Mutations in a minibinder directed at Arabidopsis rhodanese-like protein 11

A strand phenylalanine that offers a partner both its ring and its backbone marks the binding site on the target, chloroplastic rhodanese-like domain-containing protein 11 from Arabidopsis thaliana. The binder is a three-helix protein of 68 residues. All structures and binding outcomes here are computed, not measured.

Target sequence: MQAVDEDIDLKQMRDIAAAKKRWDGLLREGKVKLLTPREAGYAISLSNKPLLDVRPSSERNKAWIKGSTWVPIFDNDDNLDAGTLSKKVTSFAMGGWWSGAPTLSFNRLFLSKVEEKFPKDSELIVACQKGLRSLAACELLYNAGYENLFWVQGGLESAQDEDLVTEGVQPLKLAGIGGFSEFLGWTDQQRAQAAKEGWGYRLVYTARLFGVVLAADALFVGAQQLGHYIQELRGH

Starting binder: DEERQERLLTEAFIRHDITVFLYKQGEISKEEVEQLFSAILDWLRREGASQRVIDKVYGNLVYTLEQL

Co-folded model of the target and the binder:
Amino acid sequence: MQAVDEDIDLKQMRDIAAAKKRWDGLLREGKVKLLTPREAGYAISLSNKPLLDVRPSSERNKAWIKGSTWVPIFDNDDNLDAGTLSKKVTSFAMGGWWSGAPTLSFNRLFLSKVEEKFPKDSELIVACQKGLRSLAACELLYNAGYENLFWVQGGLESAQDEDLVTEGVQPLKLAGIGGFSEFLGWTDQQRAQAAKEGWGYRLVYTARLFGVVLAADALFVGAQQLGHYIQELRGH
Amino acid sequence: DEERQERLLTEAFIRHDITVFLYKQGEISKEEVEQLFSAILDWLRREGASQRVIDKVYGNLVYTLEQL
């Protein structure tokens, strides 16, 4: 793949607010065709169209569509750095300590790996867990010359049991919920319990969030002051 | 330069987390989240963030938008 394709990706990264409008444009202009999960199931079983699963390894390993090809557009990047640690602390507080939201990174090899497996005239069904990441993948593939792309509306999470043939140790709908909260099943139940228990539980939950925000703010101020101090030592 | 890249990554994620917190409190709209996320990426490019930092921040911004 050429430097021109990487430059296009970088420009798209600069304008994330407009990306959803561009992605909607792909569907509206017919450059990418929309399928419901049921229609995707028929396309796989009756027309033998390949399904390209662009989910990260953490989602793919839990449940997948039988016979699908896996090339992640974003994959897990759990290298411990200060930013990743800060995100894990904040995600813990905002979704409860069980949420376990993954740390992901863009896969620079995405296009080259898809090109190794599928020629440009392939009819590809592209899917992720909720639909947004697969639409981003469709944009990259379309710009690379794939003109027969099908997008699964609502992602794999929106599929009913009879729509798609799945494999794996967990239900397909739950593959996108990461970490300990999915393992324990507490996130939506905790919110439902909060609604039943009224203001007391909501107050404790809100206080916990303020504590994490204050901790993050303290870390931000400390990092900013340390950075300023280091710059002064280096010759400012 | 690696130390500077780590500071940029840390600050980008703090900005991301504050944005999500404000959204969950009802203080900003989903469209405002998208605008603030774009501003994070623009800021990183202006500050000379490495491709590694940009890729990591971008991946998490898109993931978060999908969850909201």
């Amino acid at each position: 793949m050429q430097a021109v394709d990487e430059d296009i990706d970088l420009k798209q990264m600069r304008d994330i607010a407009a990306a959803k409008k561009r992605w909607d444009g792909l569907l509206r202009e017919g450059k990418v065709k929309l399928l419901t999960p049921r229609e995707a199931g028929y396309a796989i079983s009756l027309s033998n169209k390949p399904l390209l699963d662009v989910r990260p390894s953490s989602e793919r390993n839990k449940a997948w569509i039988k016979g699908s090809t896996w090339v992640p557009i974003f994959d897990n990047d759990d290298n411990l750095d200060a930013g990743t640690l800060s995100k894990k602390v904040t995600s813990f507080a905002m979704g409860g300590w069980w949420s376990g939201a993954p740390t992901l990174s863009f896969n620079r090899l995405f296009l080259s790996k898809v090109e190794e497996k599928f020629p440009k005239d392939s009819e590809l069904i592209v899917a992720c867990q909720k639909g947004l990441r697969s639409l981003a993948a469709c944009e990259l593939l379309y710009n690379a010359g794939y003109e027969n792309l099908f997008w699964v509306q609502g992602g794999l999470e929106s599929a009913q049991d009879e729509d798609l043939v799945t494999e794996g140790v967990q239900p397909l709908k739950l593959a996108g919920i990461g970490g300990f909260s999915e393992f324990l099943g507490w996130t939506d139940q905790q919110r439902a319990q909060a609604a039943k228990e009224g203001w007391g539980y909501r107050l404790v939950y809100t206080a916990r969030l303020f504590g994490v925000v204050l901790a993050a703010d303290a870390l931000f101020v400390g990092a900013q002051q340390l950075g300023h101090y280091i710059q002064e030592l280096r010759g400012h | 330069d690696e130390e500077r890249q780590e500071r940029l990554l840390t600050e980008a994620f703090i900005r991301h987390d504050i944005t999500v917190f404000l959204y969950k409190q009802g203080e900003i709209s989903k469209e405002e989240v998208e605008q603030l996320f774009s501003a994070i990426l623009d800021w990183l490019r202006r500050e000379g963030a490495s491709q590694r930092v940009i890729d990591k921040v971008y991946g998490n911004l898109v993931y978060t938008l999908e969850q909201l």

Binder helix 3 meets that phenylalanine, target F106, while helix 2 lies against target R14 to K20 and helix 1 runs past target G83 toward L209. Each round mutates the incumbent, the best design so far.

Round 1 changes R to V at position 45 and Q to A at position 51. The arginine lies against target R14, and the glutamine against target R108. Checked in silico, the pair looks like an upgrade and is kept. Both smaller residues only graze those partners. Relief of repulsion from target R14 is a plausible cause, though neither mutation is tested alone.

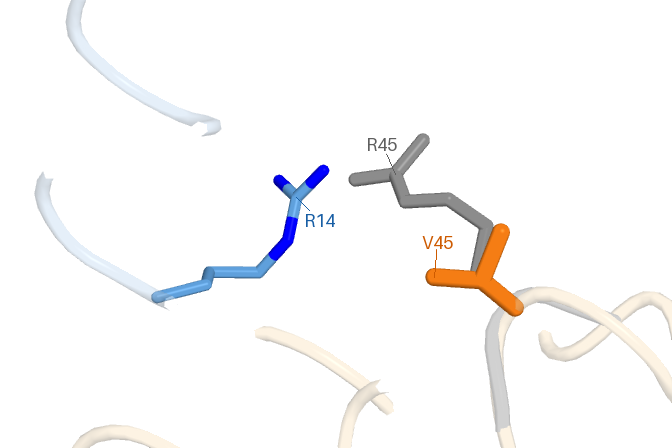
R to V at position 45 near target R14, with the old side chain gray (overlaid on the new pose), the new one orange and the target blue. Throughout, dashed lines are the polar contacts of just the one model drawn; the description keeps to bonds found in a majority of the models.

Round 2 changes E to A at position 3, T to A at position 10 and K to E at position 30. The threonine brushes target A82, G83 and S86; the others lack stable contacts. When these mutations enter the incumbent, predicted binding improves, and all are retained. Binder A10 meets target F220, binder E30 forms a salt bridge with target K20, and binder D17 gains hydrogen bonds to target T90 and W98. Charge pairing and nonpolar contact may both contribute.

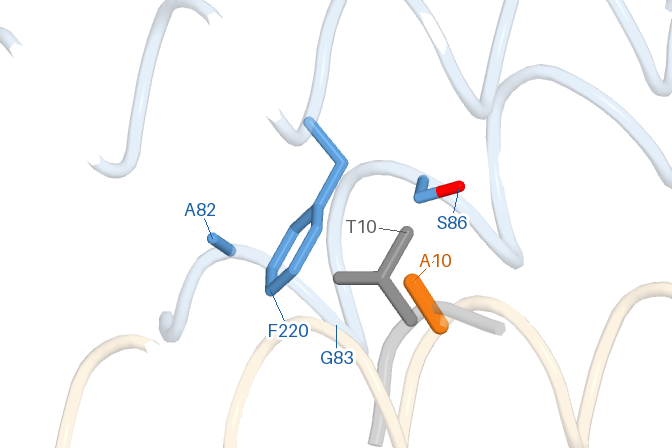
T to A at position 10, with target A82, G83, S86 and F220.

Round 3 changes A to S at position 10, which contacts target F220, and A to R at position 51, which grazes target R108. One would expect this variant to bind more weakly, so the incumbent stands. The serine keeps that contact and hydrogen-bonds to the backbone of target A82 and G83, but binder D17 loses its new bonds. The arginine makes only glancing contacts. Burying a hydroxyl, or placing positive charge near target R108, may be costly.

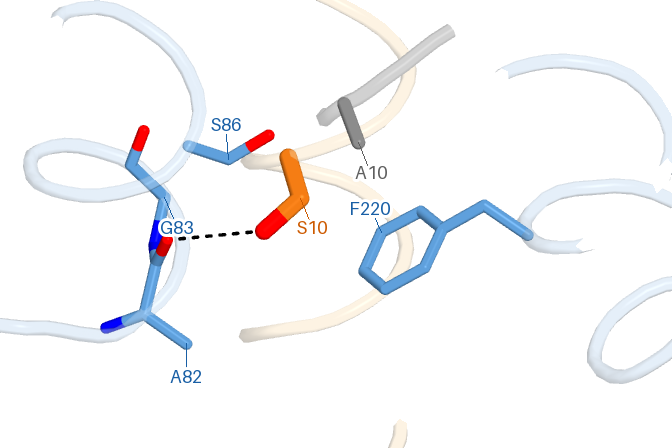
A to S at position 10, with target A82, G83, S86 and F220.

Round 4 changes F to E at position 21, where the ring rests on target Y205 and L209. The binder carrying this mutation is predicted to outperform the incumbent and replaces it. The glutamate keeps both partners and adds target M94, while binder D17 releases target W98. These contacts do not readily explain why a charge is favored among such nonpolar neighbors.

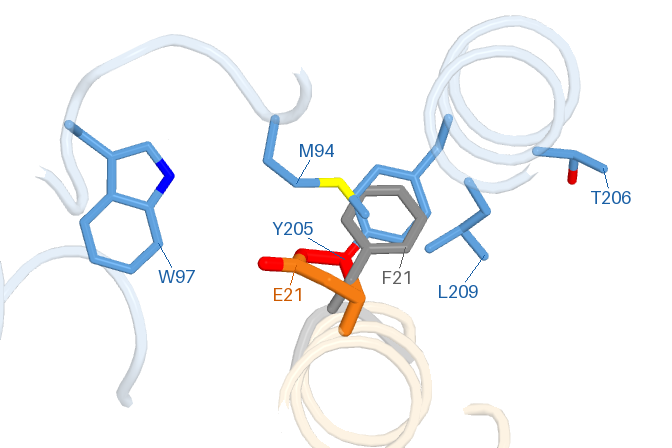
F to E at position 21, with target M94, W97, Y205, T206 and L209.

Round 5 changes L to E at position 41, which lies against target R14 and I16, and Q to K at position 67, which contacts target K130. Predicted binding is down against the incumbent, and the pair is dropped. The glutamate only skims the target, and the lysine holds no contact. Lost packing on target I16 or repulsion from target K130 could be responsible.

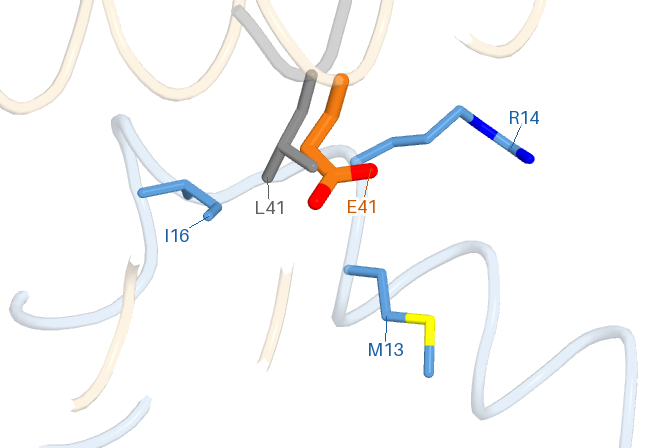
L to E at position 41, with target M13, R14 and I16.

Round 6 changes T to I at position 64, which has no lasting target contact. The mutation produces roughly equivalent computed binding, so the incumbent remains. The isoleucine reaches target F180, but this extra nonpolar contact apparently adds little.

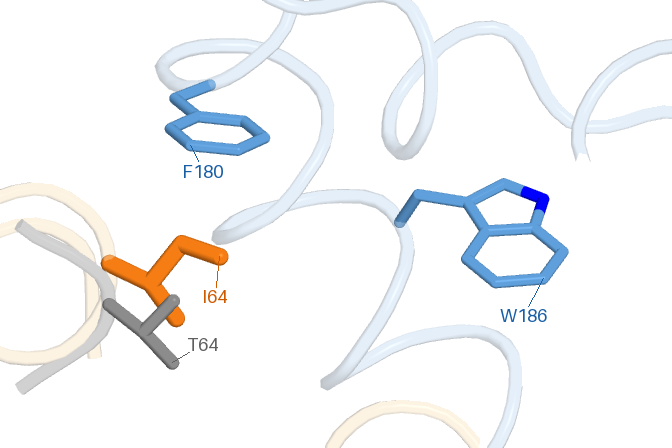
T to I at position 64, with target F180 and W186.

Round 7 changes A to M at position 10 and L to G at position 41. The alanine now touches target A82 and bonds through its backbone to target S86; the leucine rests on target R14 and I16. In silico, the pair looks like an upgrade and is carried forward. The methionine spans target A82, A216 and F220, the glycine scarcely meets target R14, and binder D17 regains target W98. The longer nonpolar side chain plausibly fills space between target helices, although its effect cannot be separated from the glycine's.

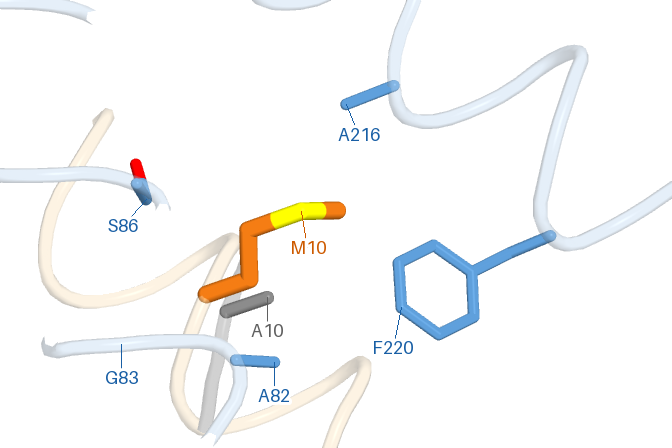
A to M at position 10, with target A82, G83, S86, A216 and F220.

Round 8 changes K to R at position 56. The lysine forms salt bridges with target D77 and D81, hydrogen-bonds to target T84 and the D77 backbone, and contacts target T103. With arginine introduced, predicted binding is greatly weakened, and the lysine stays. The arginine keeps target D81 and T103 but loses D77 and T84, and the binder shifts. The charge is unchanged, so this polar cluster probably suits lysine's compact ammonium group better than a broad guanidinium.

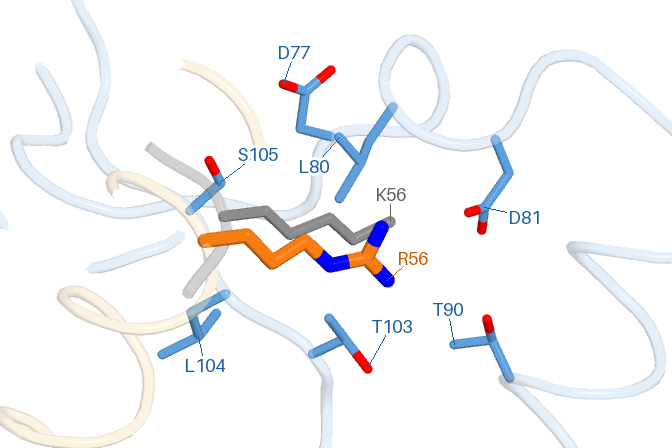
K to R at position 56, with target D77, L80, D81, T103 and S105.

Round 9 changes D to N at position 17, G to L at position 41 and D to E at position 42. Binder D17 hydrogen-bonds to target W98, while binder G41 grazes target R14 and binder D42 forms a salt bridge with it. The variant is expected to bind far more weakly and is discarded. In a shifted pose, the asparagine contacts target W97, W98 and Y205, the leucine recovers target R14 and I16, and the glutamate has no stable partner. Losing the hydrogen bond and salt bridge may outweigh the restored packing.

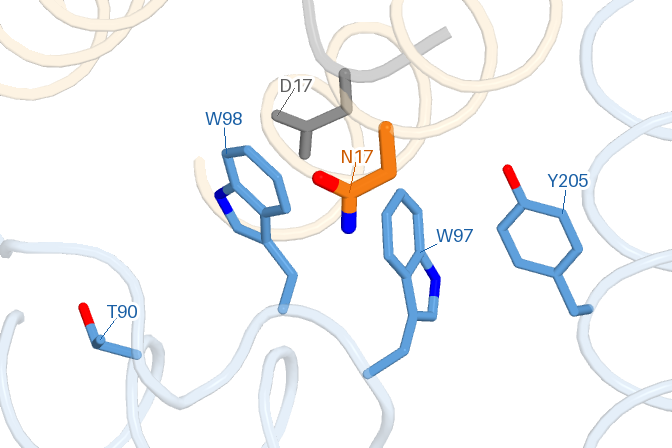
D to N at position 17, with target T90, W97, W98 and Y205.

Round 10 changes I to V at position 18, D to Y at position 55 and K to R at position 56. The isoleucine touches target L209, the aspartate pairs with target R108 and the F106 backbone, and the lysine bridges target D77 and D81. This binder is predicted to underperform the incumbent by a wide margin and is set aside. The pose moves, and the valine meets target V213. The tyrosine keeps the backbone bond and reaches target D9 and M13 but forfeits the salt bridge, while the arginine loses target D81 and T84. Given round 8, the arginine alone could explain the decline.

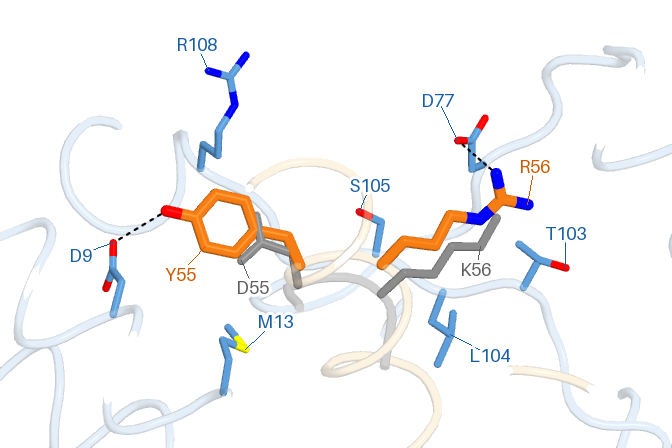
K to R at position 56 and D to Y at position 55, with target D9, M13, D77, T103, S105 and R108.

Round 11 changes F to S at position 13, which lies on target G83, K87 and T103, and K to N at position 56, which bridges target D77 and D81. Modelled binding is down, and the incumbent holds. The binder repositions, with the serine bonding to the backbone of target G96 and the asparagine to target D77, W97 and S105. These neutral hydrogen bonds seem insufficient to replace the ring's packing and the salt bridges.

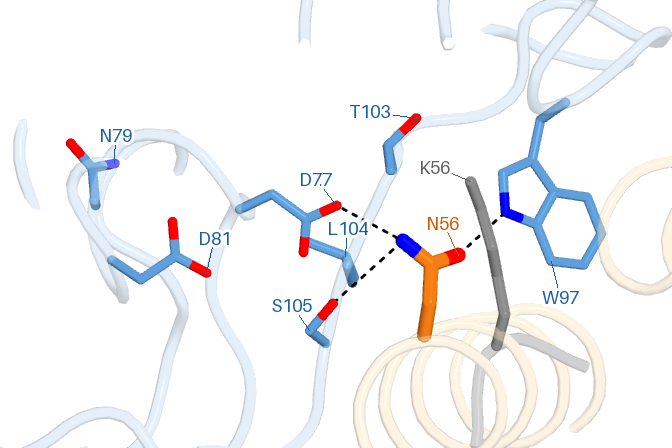
K to N at position 56, with target D77, D81, W97, T103 and S105.

Round 12 changes E to R at position 6 and M to T at position 10. The glutamate sits against target D81 and bonds to the backbone of target A82; the methionine spans target A82, A216 and F220. The pair produces looser predicted binding and is not kept. In an altered pose, the arginine touches target A82 and the threonine hydrogen-bonds to target S86. Lost nonpolar packing may contribute, consistent with the earlier variants at position 10.

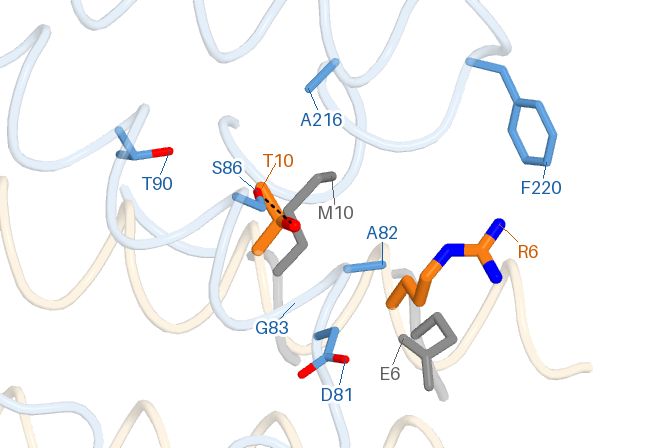
M to T at position 10 and E to R at position 6, with target D81, A82, S86, A216 and F220.

Round 13 changes E to R at position 6, S to N at position 38 and N to T at position 60. The original residues hydrogen-bond, respectively, to the target's A82 backbone, its I16 and A17 backbone, and its K87. Checked computationally, the set looks like a large downgrade and is dropped. The arginine and threonine make only faint contacts, while the new asparagine bonds to target D15 and I16 but not A17. The lost hydrogen bonds may together account for the result.

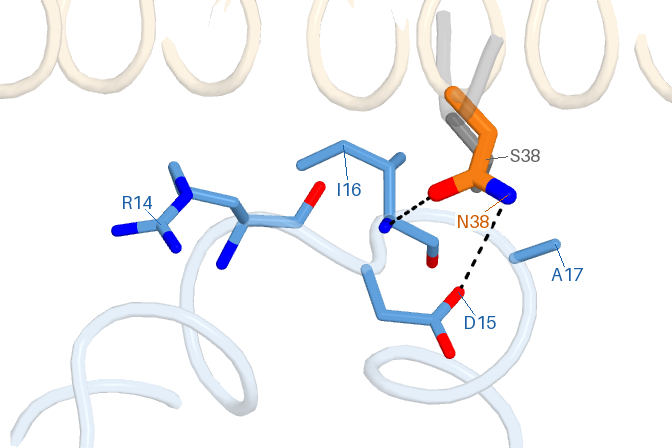
S to N at position 38, with target R14, D15, I16 and A17.

Round 14 changes V to W at position 20, which touches target W97, and L to V at position 68, which has no stable partner. Introducing both leaves predicted binding essentially unchanged, and the incumbent stays. The tryptophan lies against target W98, and the terminal valine remains free. New contacts from binder R7 to target V221 and Q225 may offset losses such as the salt bridge from binder E27 to target R202.

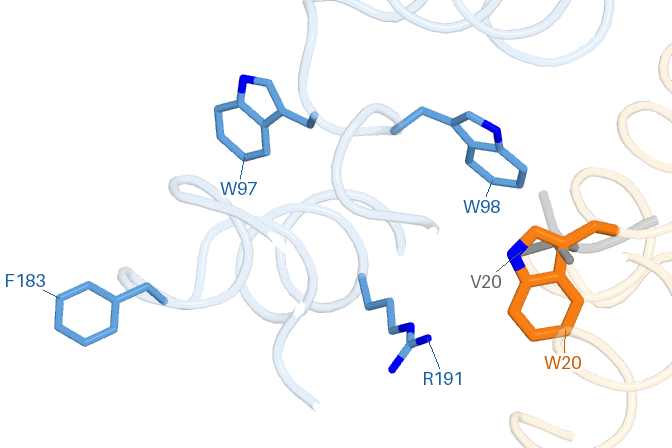
V to W at position 20, with target W97, W98, F183 and R191.

Round 15 changes R to V at position 7, G to E at position 41 and N to L at position 60. The arginine rests on target F220, the glycine grazes target R14, and the asparagine hydrogen-bonds to target K87. One would expect much weaker binding from this variant, and it is not adopted. The glutamate engages target R14 and I16 in a displaced pose, but the valine loses contact and the leucine only brushes the surface. The lost contacts with target F220 and K87 may matter, though no mutation is isolated.

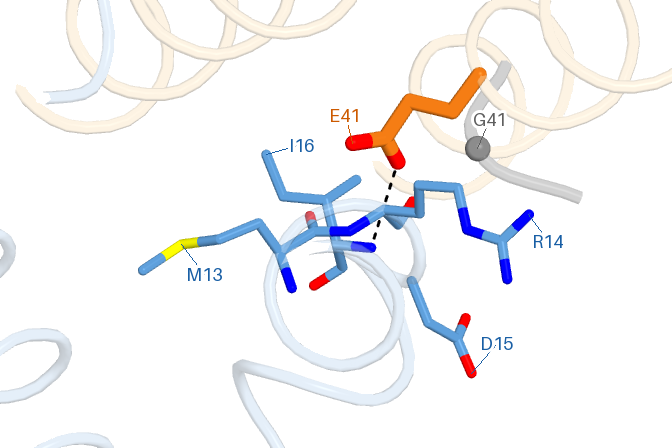
G to E at position 41, with target M13, R14, D15 and I16.

The best design overall comes from round 7 and differs from the start by carrying A3, M10, E21, E30, G41, V45 and A51. It is predicted to bind far better than the starting binder, with moderate confidence in the modelled interface.

Final binder: DEARQERLLMEAFIRHDITVELYKQGEISEEEVEQLFSAIGDWLVREGASARVIDKVYGNLVYTLEQL

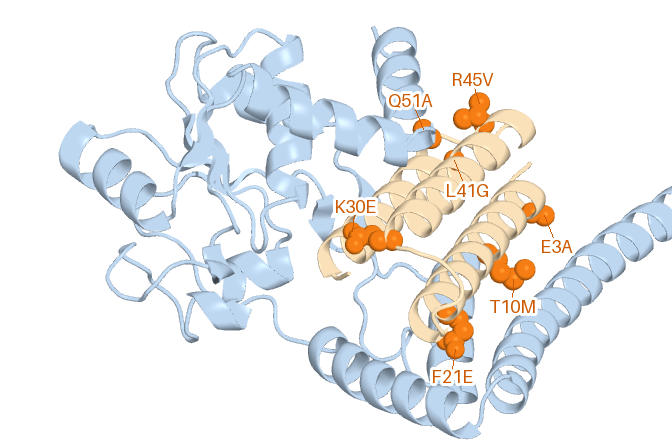
The final complex, with the target pale blue, the binder pale orange and side chains that differ from the start as orange spheres.

The predictions favor a binder with lysine at position 56, set among target D77, D81 and T84. Around it, the preferred helix 3 keeps D55 on target F106 and R108, aromatic Y58 on target M13, I16 and F74, N60 on target K87, and E66 on target R133, although positions 58 and 66 are untested. On helix 1, the predictions favor glutamate at position 21, the only gain traced to a single mutation, and a nonpolar side chain such as methionine at position 10, facing target F220. On helix 2, they favor acids at positions 30 and 42 and a neutral residue at 45, opposite target K20 and R14.

The clearest substitution to avoid is arginine at position 56. Combined mutations also argue, less directly, against serine or threonine at position 10, glutamate at position 41, and replacing the binder's aromatic F13 or its hydrogen-bonding E6, D17, S38 and N60.